# Side-chain substitutions in a minibinder against ribonuclease VapC

The target is VapC from Cyanobacteriota, a ribonuclease of a family known from bacterial toxin–antitoxin systems.

Target sequence: MNTTHPLKEIVVDAGPIIAFFAAKDPDHAQVVKGFQQLQQAKTKIITPTPIIFEVYKWLLQKTTVGVARDALDILLEEFVAIAISRQELLELQEFIRKLPRWQGSLEDATVIATAFRFRCPVWTINYRDFSSFKALEFWIPD

The site is mostly helical. It includes the hydrophobic target residues F20, F21, F35, W58, V67 and I74, the A22–K24 loop, and an acidic stretch formed by D70, D73, E77 and E78.

Starting binder, 94 residues: EFSELVEFLKEKGISFSEEDTEKGEELFDSLTALEENNEFSFDSFDELKDFFSSEEASSLSASDAERAANYFFLFFKFRRFFGPERFFDFFRRR

Computed backbone of the complex, before any changes:
């Protein structure tokens, strides 16, 4: 459910970005609306750099090197990419060791860490992977 | 918007014959309808690649045909977010 308060910042994982490019994805129409809502609200879209690498690799497989490179240019212009330091990676390792039921990827763990660091909600297709973290806020397009 | 995309491609060194331009506009209109219905897919990208490499539609080198298809694909993916002028300005600097 959308709030009445302006959404200033959001962390996005790879799911919405991939569904945006893949029109046959069942979530495609929802993510197109979601990105339109974020653009209209001028929301800052934050993503950790591992997510950018994941999307680029996927585009290489699905399109051409030229499209992947040009799409990367757009993503880096439109998103705020956040680096993950060695220390942050070690902290993530400890974090997932303490969560024996966690089945998400390490890339998903970087999204969680970034959302806590910036205190903003997460936009993901895989809400089930993240829903056990009650401190996380989620954003859902209308 | 089609004429602006053609002008942009000419600036990148990709020029069409008059006949190819007419056929390209028909394709552009059909793909616009798909994009407006959230149906502009990788099949649509394949159609762009086929158009620019076909005997009937292309006076272009293989490299230029690929570049044209790539720019059309990205244009349709981002047109609702940038508008044509911002899209072209972004890639003119590159």
């Amino acid at each position: 459910m959308n709030t009445t308060h302006p959404l200033k910042e959001i962390v996005v994982d790879a799911g919405p970005i991939i569904a945006f490019f893949a029109a046959k994805d069942p979530d495609h129409a929802q993510v197109v609306k979601g990105f339109q809502q974020l653009q209209q609200a001028k929301t800052k879209i934050i993503t950790p750099t591992p997510i950018i690498f994941e999307v680029y690799k996927w585009l290489l497989q699905k399109t051409t090197v030229g499209v992947a490179r040009d799409a990367l240019d757009i993503l880096l212009e439109e998103f705020v990419a956040i680096a993950i330091s060695r220390q942050e990676l070690l902290e993530l390792q400890e974090f997932i060791r303490k969560l024996p039921r966690w089945q998400g990827s390490l890339e998903d763990a970087t999204v969680i860490a970034t959302a806590f660091r910036f205190r903003c909600p997460v936009w993901t297709i895989n809400y089930r992977d993240f829903s056990s973290f009650k401190a996380l806020e989620f954003w859902i397009p209308d | 918007e089609f004429s602006e995309l053609v002008e942009f491609l000419k600036e990148k060194g990709i020029s069409f014959s008059e006949e190819d331009t007419e056929k390209g506009e028909e394709l552009f209109d059909s793909l616009t309808a798909l994009e407006e219905n959230n149906e502009f897919s990788f099949d649509s990208f394949d159609e762009l690649k086929d158009f620019f490499s076909s005997e009937e539609a292309s006076s272009l080198s293989a490299s230029d045909a690929e570049r044209a298809a790539n720019y059309f694909f990205l244009f349709f993916k981002f047109r609702r977010f940038f508008g044509p002028e911002r899209f072209f300005d972004f890639f003119r600097r590159r």

All structures here are predicted, and the outcomes are computed from them rather than measured. Each variant is built on, and compared with, the running best. Substitutions always refer to the binder.

## Variant 1

N38G, D43E, N70D and F81V together rank better than the starting design and become the running best. Binder E43 keeps the salt bridge to target K24, and binder D70 keeps the hydrogen bond to target T64 while adding contact with G66. The smaller V81 still lies against target F20, F35 and Q39, whereas G38 largely withdraws from the target. No one substitution can be credited.

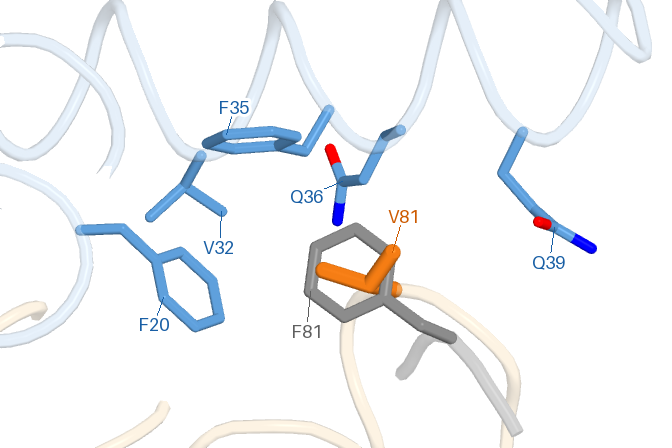
F81V beside target F20, F35 and Q39, with the old side chain gray, the new one orange and target residues blue. Dashes in these pictures mark polar contacts in a single prediction; the description keeps to bonds found in a majority of the models.

## Variant 2

With F40N and F82H, the design is far less likely to bind, by the model, and is set aside. No reliable complex is predicted. Binder F40 only grazes target A23 in the running best, while F82 rests on target I74. Replacing these phenylalanines with polar residues may weaken that contact or the binder's own fold.

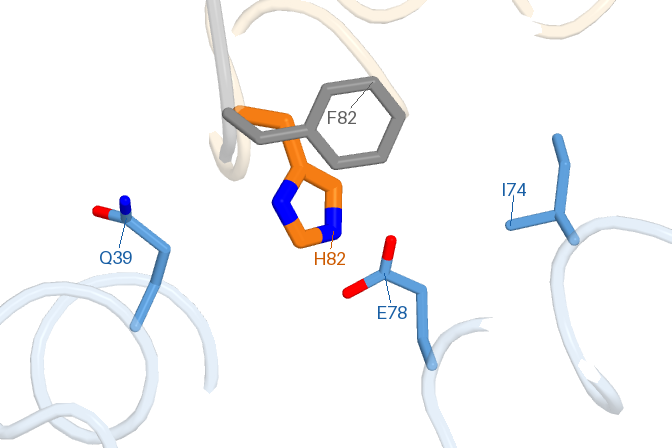
F82H near target Q39, I74 and E78.

## Variant 3

The combination L74I, F78Y, V81A and R86P ranks far worse, and the model cannot place it with confidence. The substitutions alter the binder residues covering target F20, F21, F35, V67 and I74 and remove a salt bridge to E78. Proline may also disrupt the binder's fifth helix.

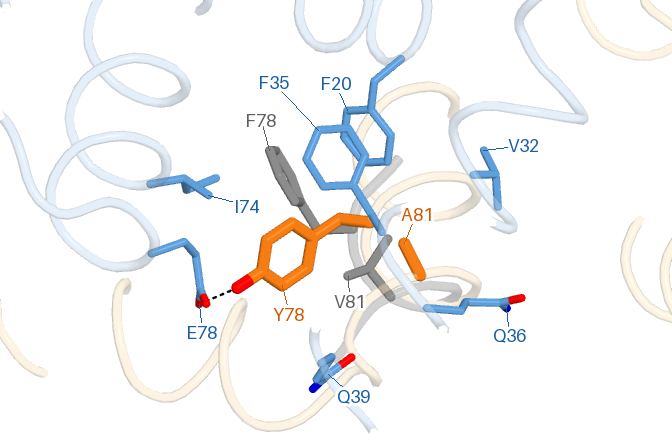
V81A and F78Y near target F20, F35 and I74.

## Variant 4

F40Y, F42L, F78E and R86L are computed to be highly unfavorable, leaving the binding mode unresolved. Binder F42 normally contacts target F21, A22, W58, K62 and T63, a surface that leucine may fill less well. F78E puts a charge where a ring meets target F20, F21 and I74, another plausible cost.

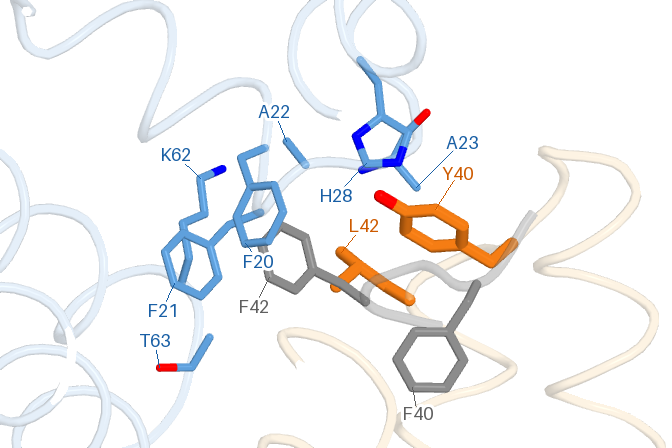
F42L and F40Y, laid onto the earlier design's pose, near target F21, A22, A23 and K62.

## Variant 5

A variant carrying F42Y, D70W, F73H and F90K is expected to be a much weaker binder. The binder shifts, and Y42 ends up against target K24 and D25, away from W58. W70 lacks the hydrogen bond to target T64, and H73 leaves target T63 and V67. New salt bridges from K90 to target E77 and E78 apparently do not compensate.

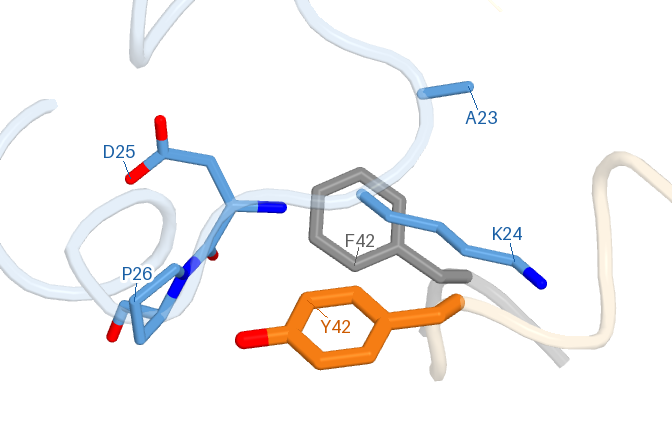
F42Y near target K24 and D25, with the old binder laid onto the new pose.

## Variant 6

S41G with F42Y ranks better, and both are carried forward. This time Y42 stays against target A22, W58 and K62 and forms a backbone-to-backbone hydrogen bond with F21. Binder E43 trades its salt bridge to target K24 for closer contact with the loop, including a hydrogen bond to the A23 backbone. Glycine may allow this closer fit, although neither substitution is tested alone.

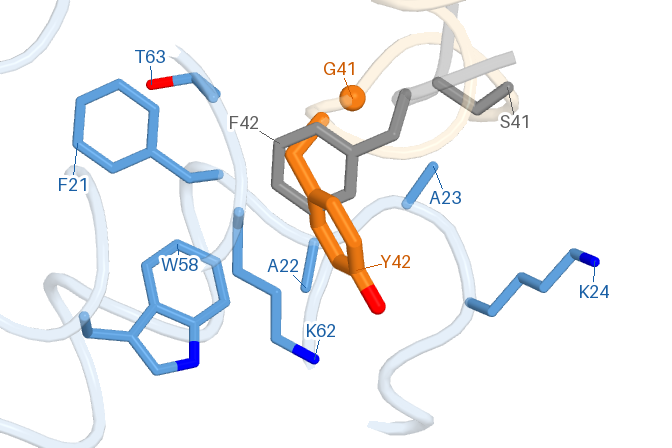
F42Y and S41G beside target F21, A22, A23, W58 and K62.

## Variant 7

On its own, E43W ranks far worse. The glutamate hydrogen-bonds to the backbone of target A23 and K24, whereas tryptophan only brushes A23. Neighboring binder Y42 also loses its hold on target F21, A22 and W58. The loop thus appears to suit a slender hydrogen-bond acceptor better than a bulky ring.

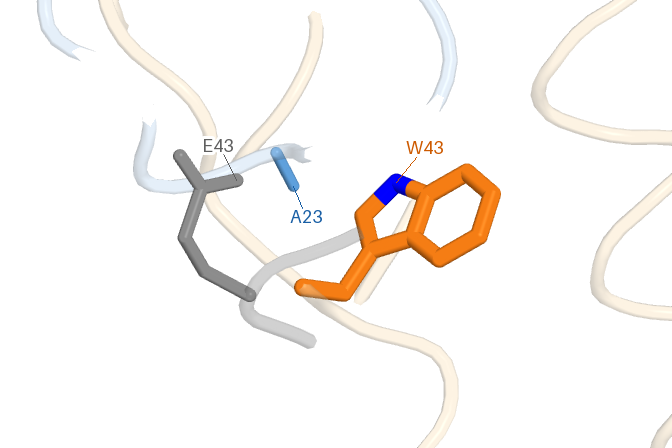
E43W near target A23, with the old binder laid onto the new pose.

## Variant 8

F82M leaves the ranking essentially unchanged and is not adopted. Methionine keeps the contact with target I74 but not that with E78, and hydrogen bonds elsewhere to target Q36 and Q39 disappear. A flexible hydrophobic side chain seems able to replace the ring here.

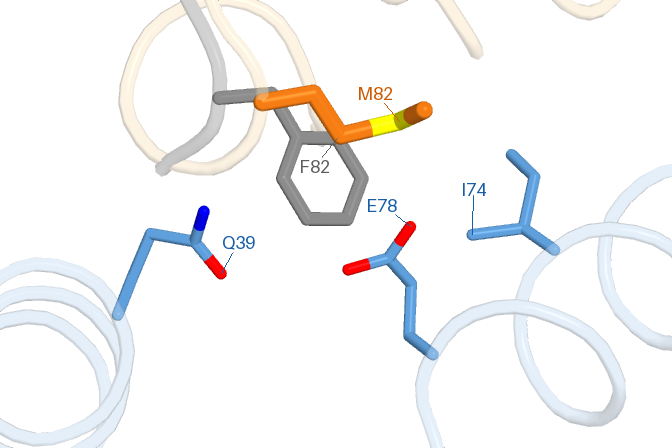
F82M near target Q39, I74 and E78.

## Variant 9

The pair F73M and R86K is computed to be strongly unfavorable. Binder F73 sits against target F21, T63 and V67, but methionine makes no lasting contact. K86 preserves the salt bridge to target E78 and loses the hydrogen bond to Q39.

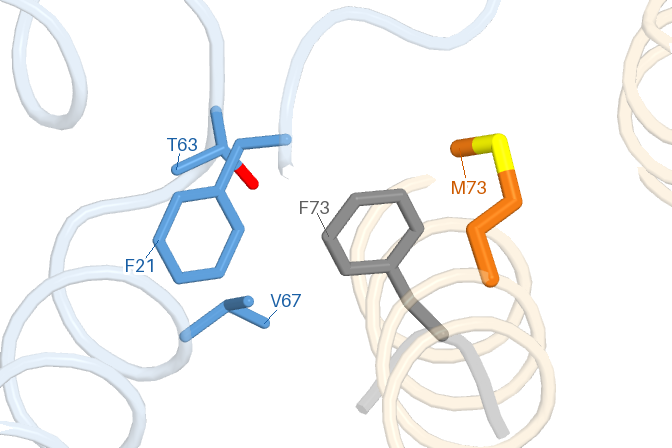
F73M near target F21, T63 and V67.

## Variant 10

R86Q ranks about level with the running best, which is retained. Glutamine gives up both the salt bridge to target E78 and the hydrogen bond to Q39. These bonds therefore seem dispensable, which points to the loss of binder F73 as the likelier problem in variant 9.

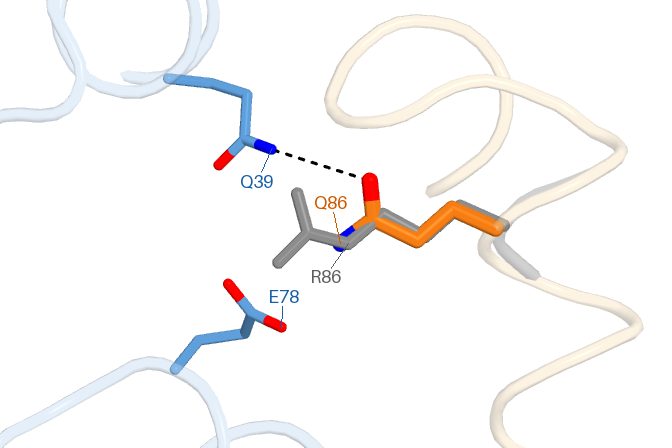
R86Q near target Q39 and E78.

## Variant 11

Together, G38L, L74W, F78Y and F91N give an expected weaker binder. W74 reaches more of the target, but Y78 leaves target F20 and F21, and N91 no longer meets target D70 and I74. Binder D70 loses its hydrogen bond to target T64 and approaches target D70, a like charge. These losses may outweigh the added packing.

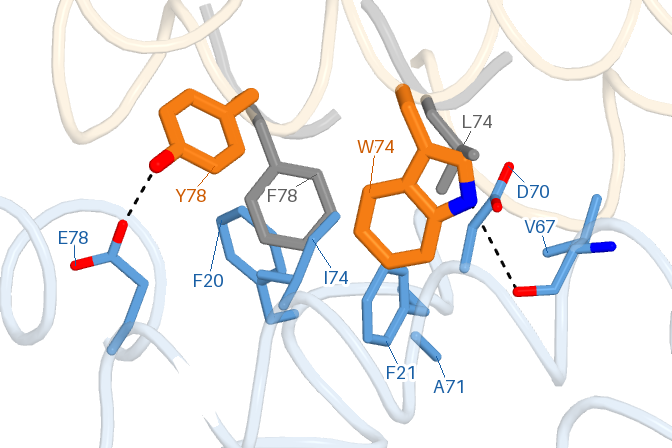
L74W and F78Y near target F20, F21, V67, I74 and E78.

## Variant 12

F40Q, F45I, D70S and R80K make the design much less likely to bind, by the model. I45 and K80 preserve their predecessors' contacts, and Q40 meets target K24. However, S70 does not keep the hydrogen bond to target T64, and binder Y42 loses target F21, A22 and W58. Either loss could contribute.

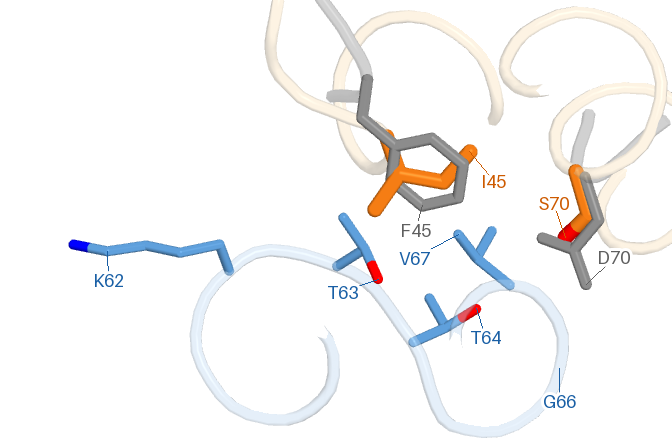
F45I and D70S near target T63, T64, G66 and V67.

## Variant 13

The single substitution R80V is computed to be favorable and joins the running best. The hydrogen bond to target Q36 survives because it comes from the binder's backbone. Valine adds packing against target F20 and V32, suggesting that this nonpolar patch prefers a compact hydrophobic residue to a long, charged one.

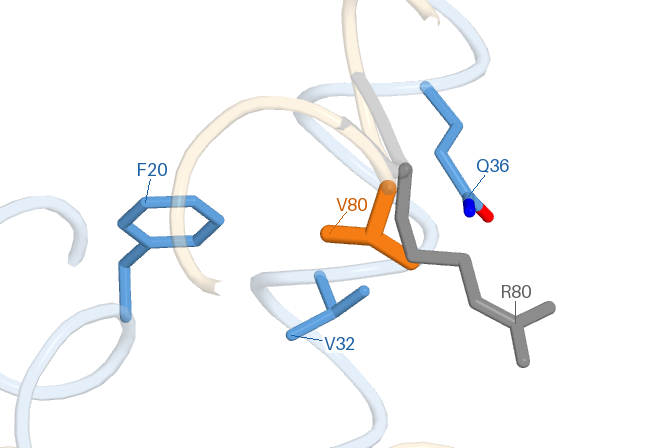
R80V beside target F20, V32 and Q36.

## Variant 14

A57F, F82M, F90V and F91M rank better as a set, and all are kept. The residues replacing the phenylalanines still contact target I74, now joined by binder F87. Binder R86 and R94 gain salt bridges to target E77 and D73, respectively, although V80 loses its packing on target F20 and V32. Smaller side chains may let the last helix settle more closely. F57 has no persistent target contact, so its role is unexplained.

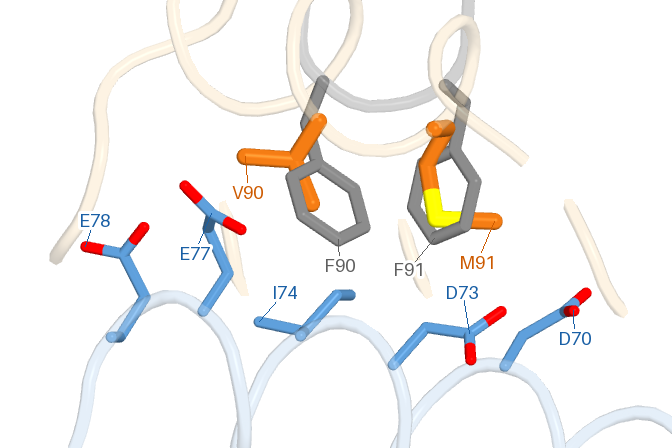
F90V and F91M beside target D70, I74 and E77.

## Variant 15

Introducing F40R, E66P, D70P and V81M is computed to be very unfavorable. R40 gains hydrogen bonds to the target backbone from A23 to D25, and M81 reaches target F79. Yet the binder moves, P70 lacks the bond to target T64, and Y42 again loses target F21, A22 and W58. The prolines may distort the binder's fourth helix.

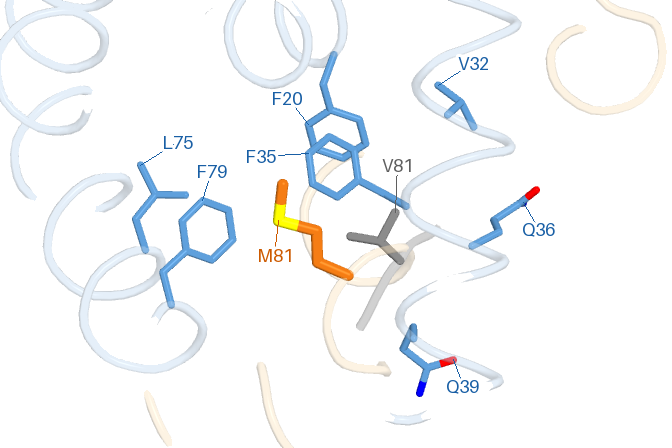
V81M near target F20, F35 and F79.

## Variant 16

With F73Q, M82K, R86Y and R94E, the design ranks far worse, and no dependable complex emerges. The set removes the ring against target F21 and V67, puts a charge beside I74, and eliminates salt bridges to the acidic stretch. Binder E94 might also repel target D73.

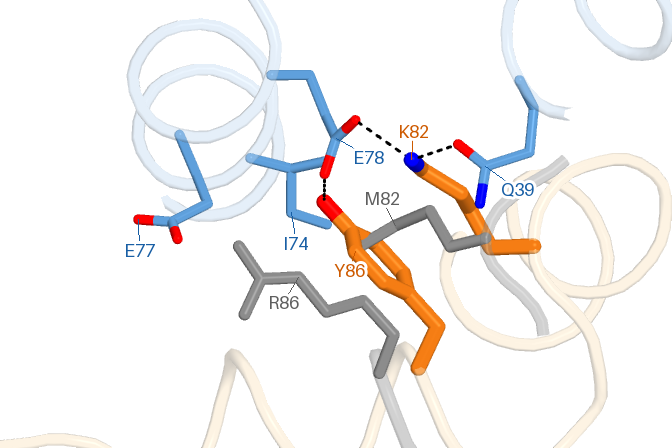
M82K and R86Y near target I74, E77 and E78.

## Variant 17

G38E, L74F, R86Y and R94M yield an expected much weaker binder. F74 extends its packing to target F21 and I74, but binder D70 loses target T64, G66 and V67 and nears target D70. The resemblance to variant 11 suggests that a ring at binder position 74 displaces this aspartate. Y86 and M94 also give up salt bridges.

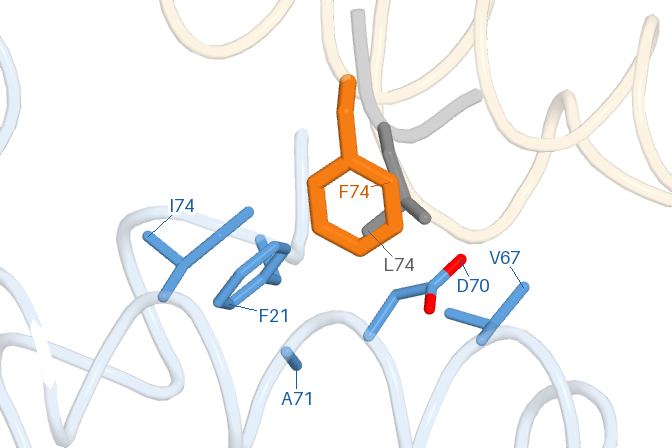
L74F near target F21, V67, D70 and I74.

## Variant 18

G41A, Y71K, V81D and R93K rank far worse, with no trustworthy placement on the target. Binder D81 would put a charge against target F20 and F35, and A41 might crowd the target loop. The individual effects cannot be separated.

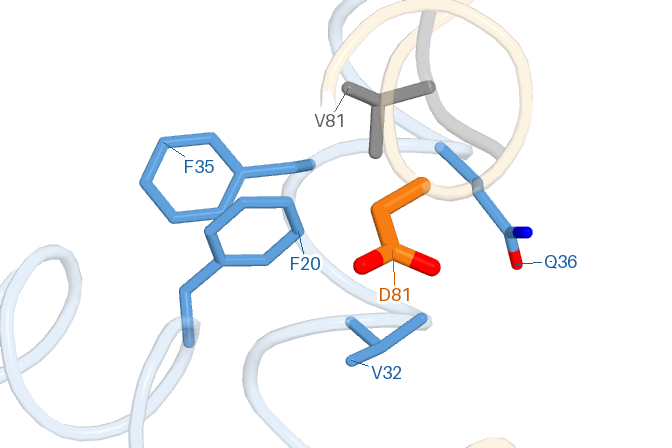
V81D, laid onto the earlier design's pose, near target F20 and F35.

## Final design and target preferences

The overall best is variant 14, which accumulates the substitutions of variants 1, 6, 13 and 14. It ranks far better than the start, and its interface is predicted with confidence.

Final sequence: EFSELVEFLKEKGISFSEEDTEKGEELFDSLTALEENGEFGYESFDELKDFFSSEEFSSLSASDAERAADYFFLFFKFRVVMGPERFFDVMRRR

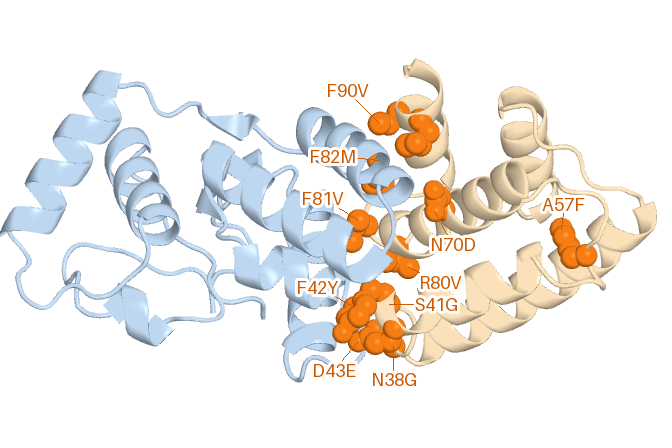
The final complex, with the target pale blue, the binder pale orange and side chains that differ from the start as orange spheres.

The predictions favor a hydrophobic center, with phenylalanines at binder positions 73 and 78 against target F20 and F21, and F45 and L74 over target V67. Compact nonpolar residues suit binder positions 80 and 81, near target F20, V32 and F35. Aliphatic side chains at 82, 90 and 91 suffice around target I74.

At the target's A22–K24 loop, the favored binder arrangement is G41, Y42 reaching toward target W58, and E43 accepting backbone hydrogen bonds. Binder D70 supplies the bond to target T64. Arginines at binder positions 86, 93 and 94 complement the acidic stretch, although glutamine is tolerated at 86.

The clearest substitution to avoid is tryptophan at binder position 43. Evidence from combined substitutions also argues against losing F73, placing larger rings at 74, putting prolines in the interface helices, and setting charges against the target's hydrophobic surface.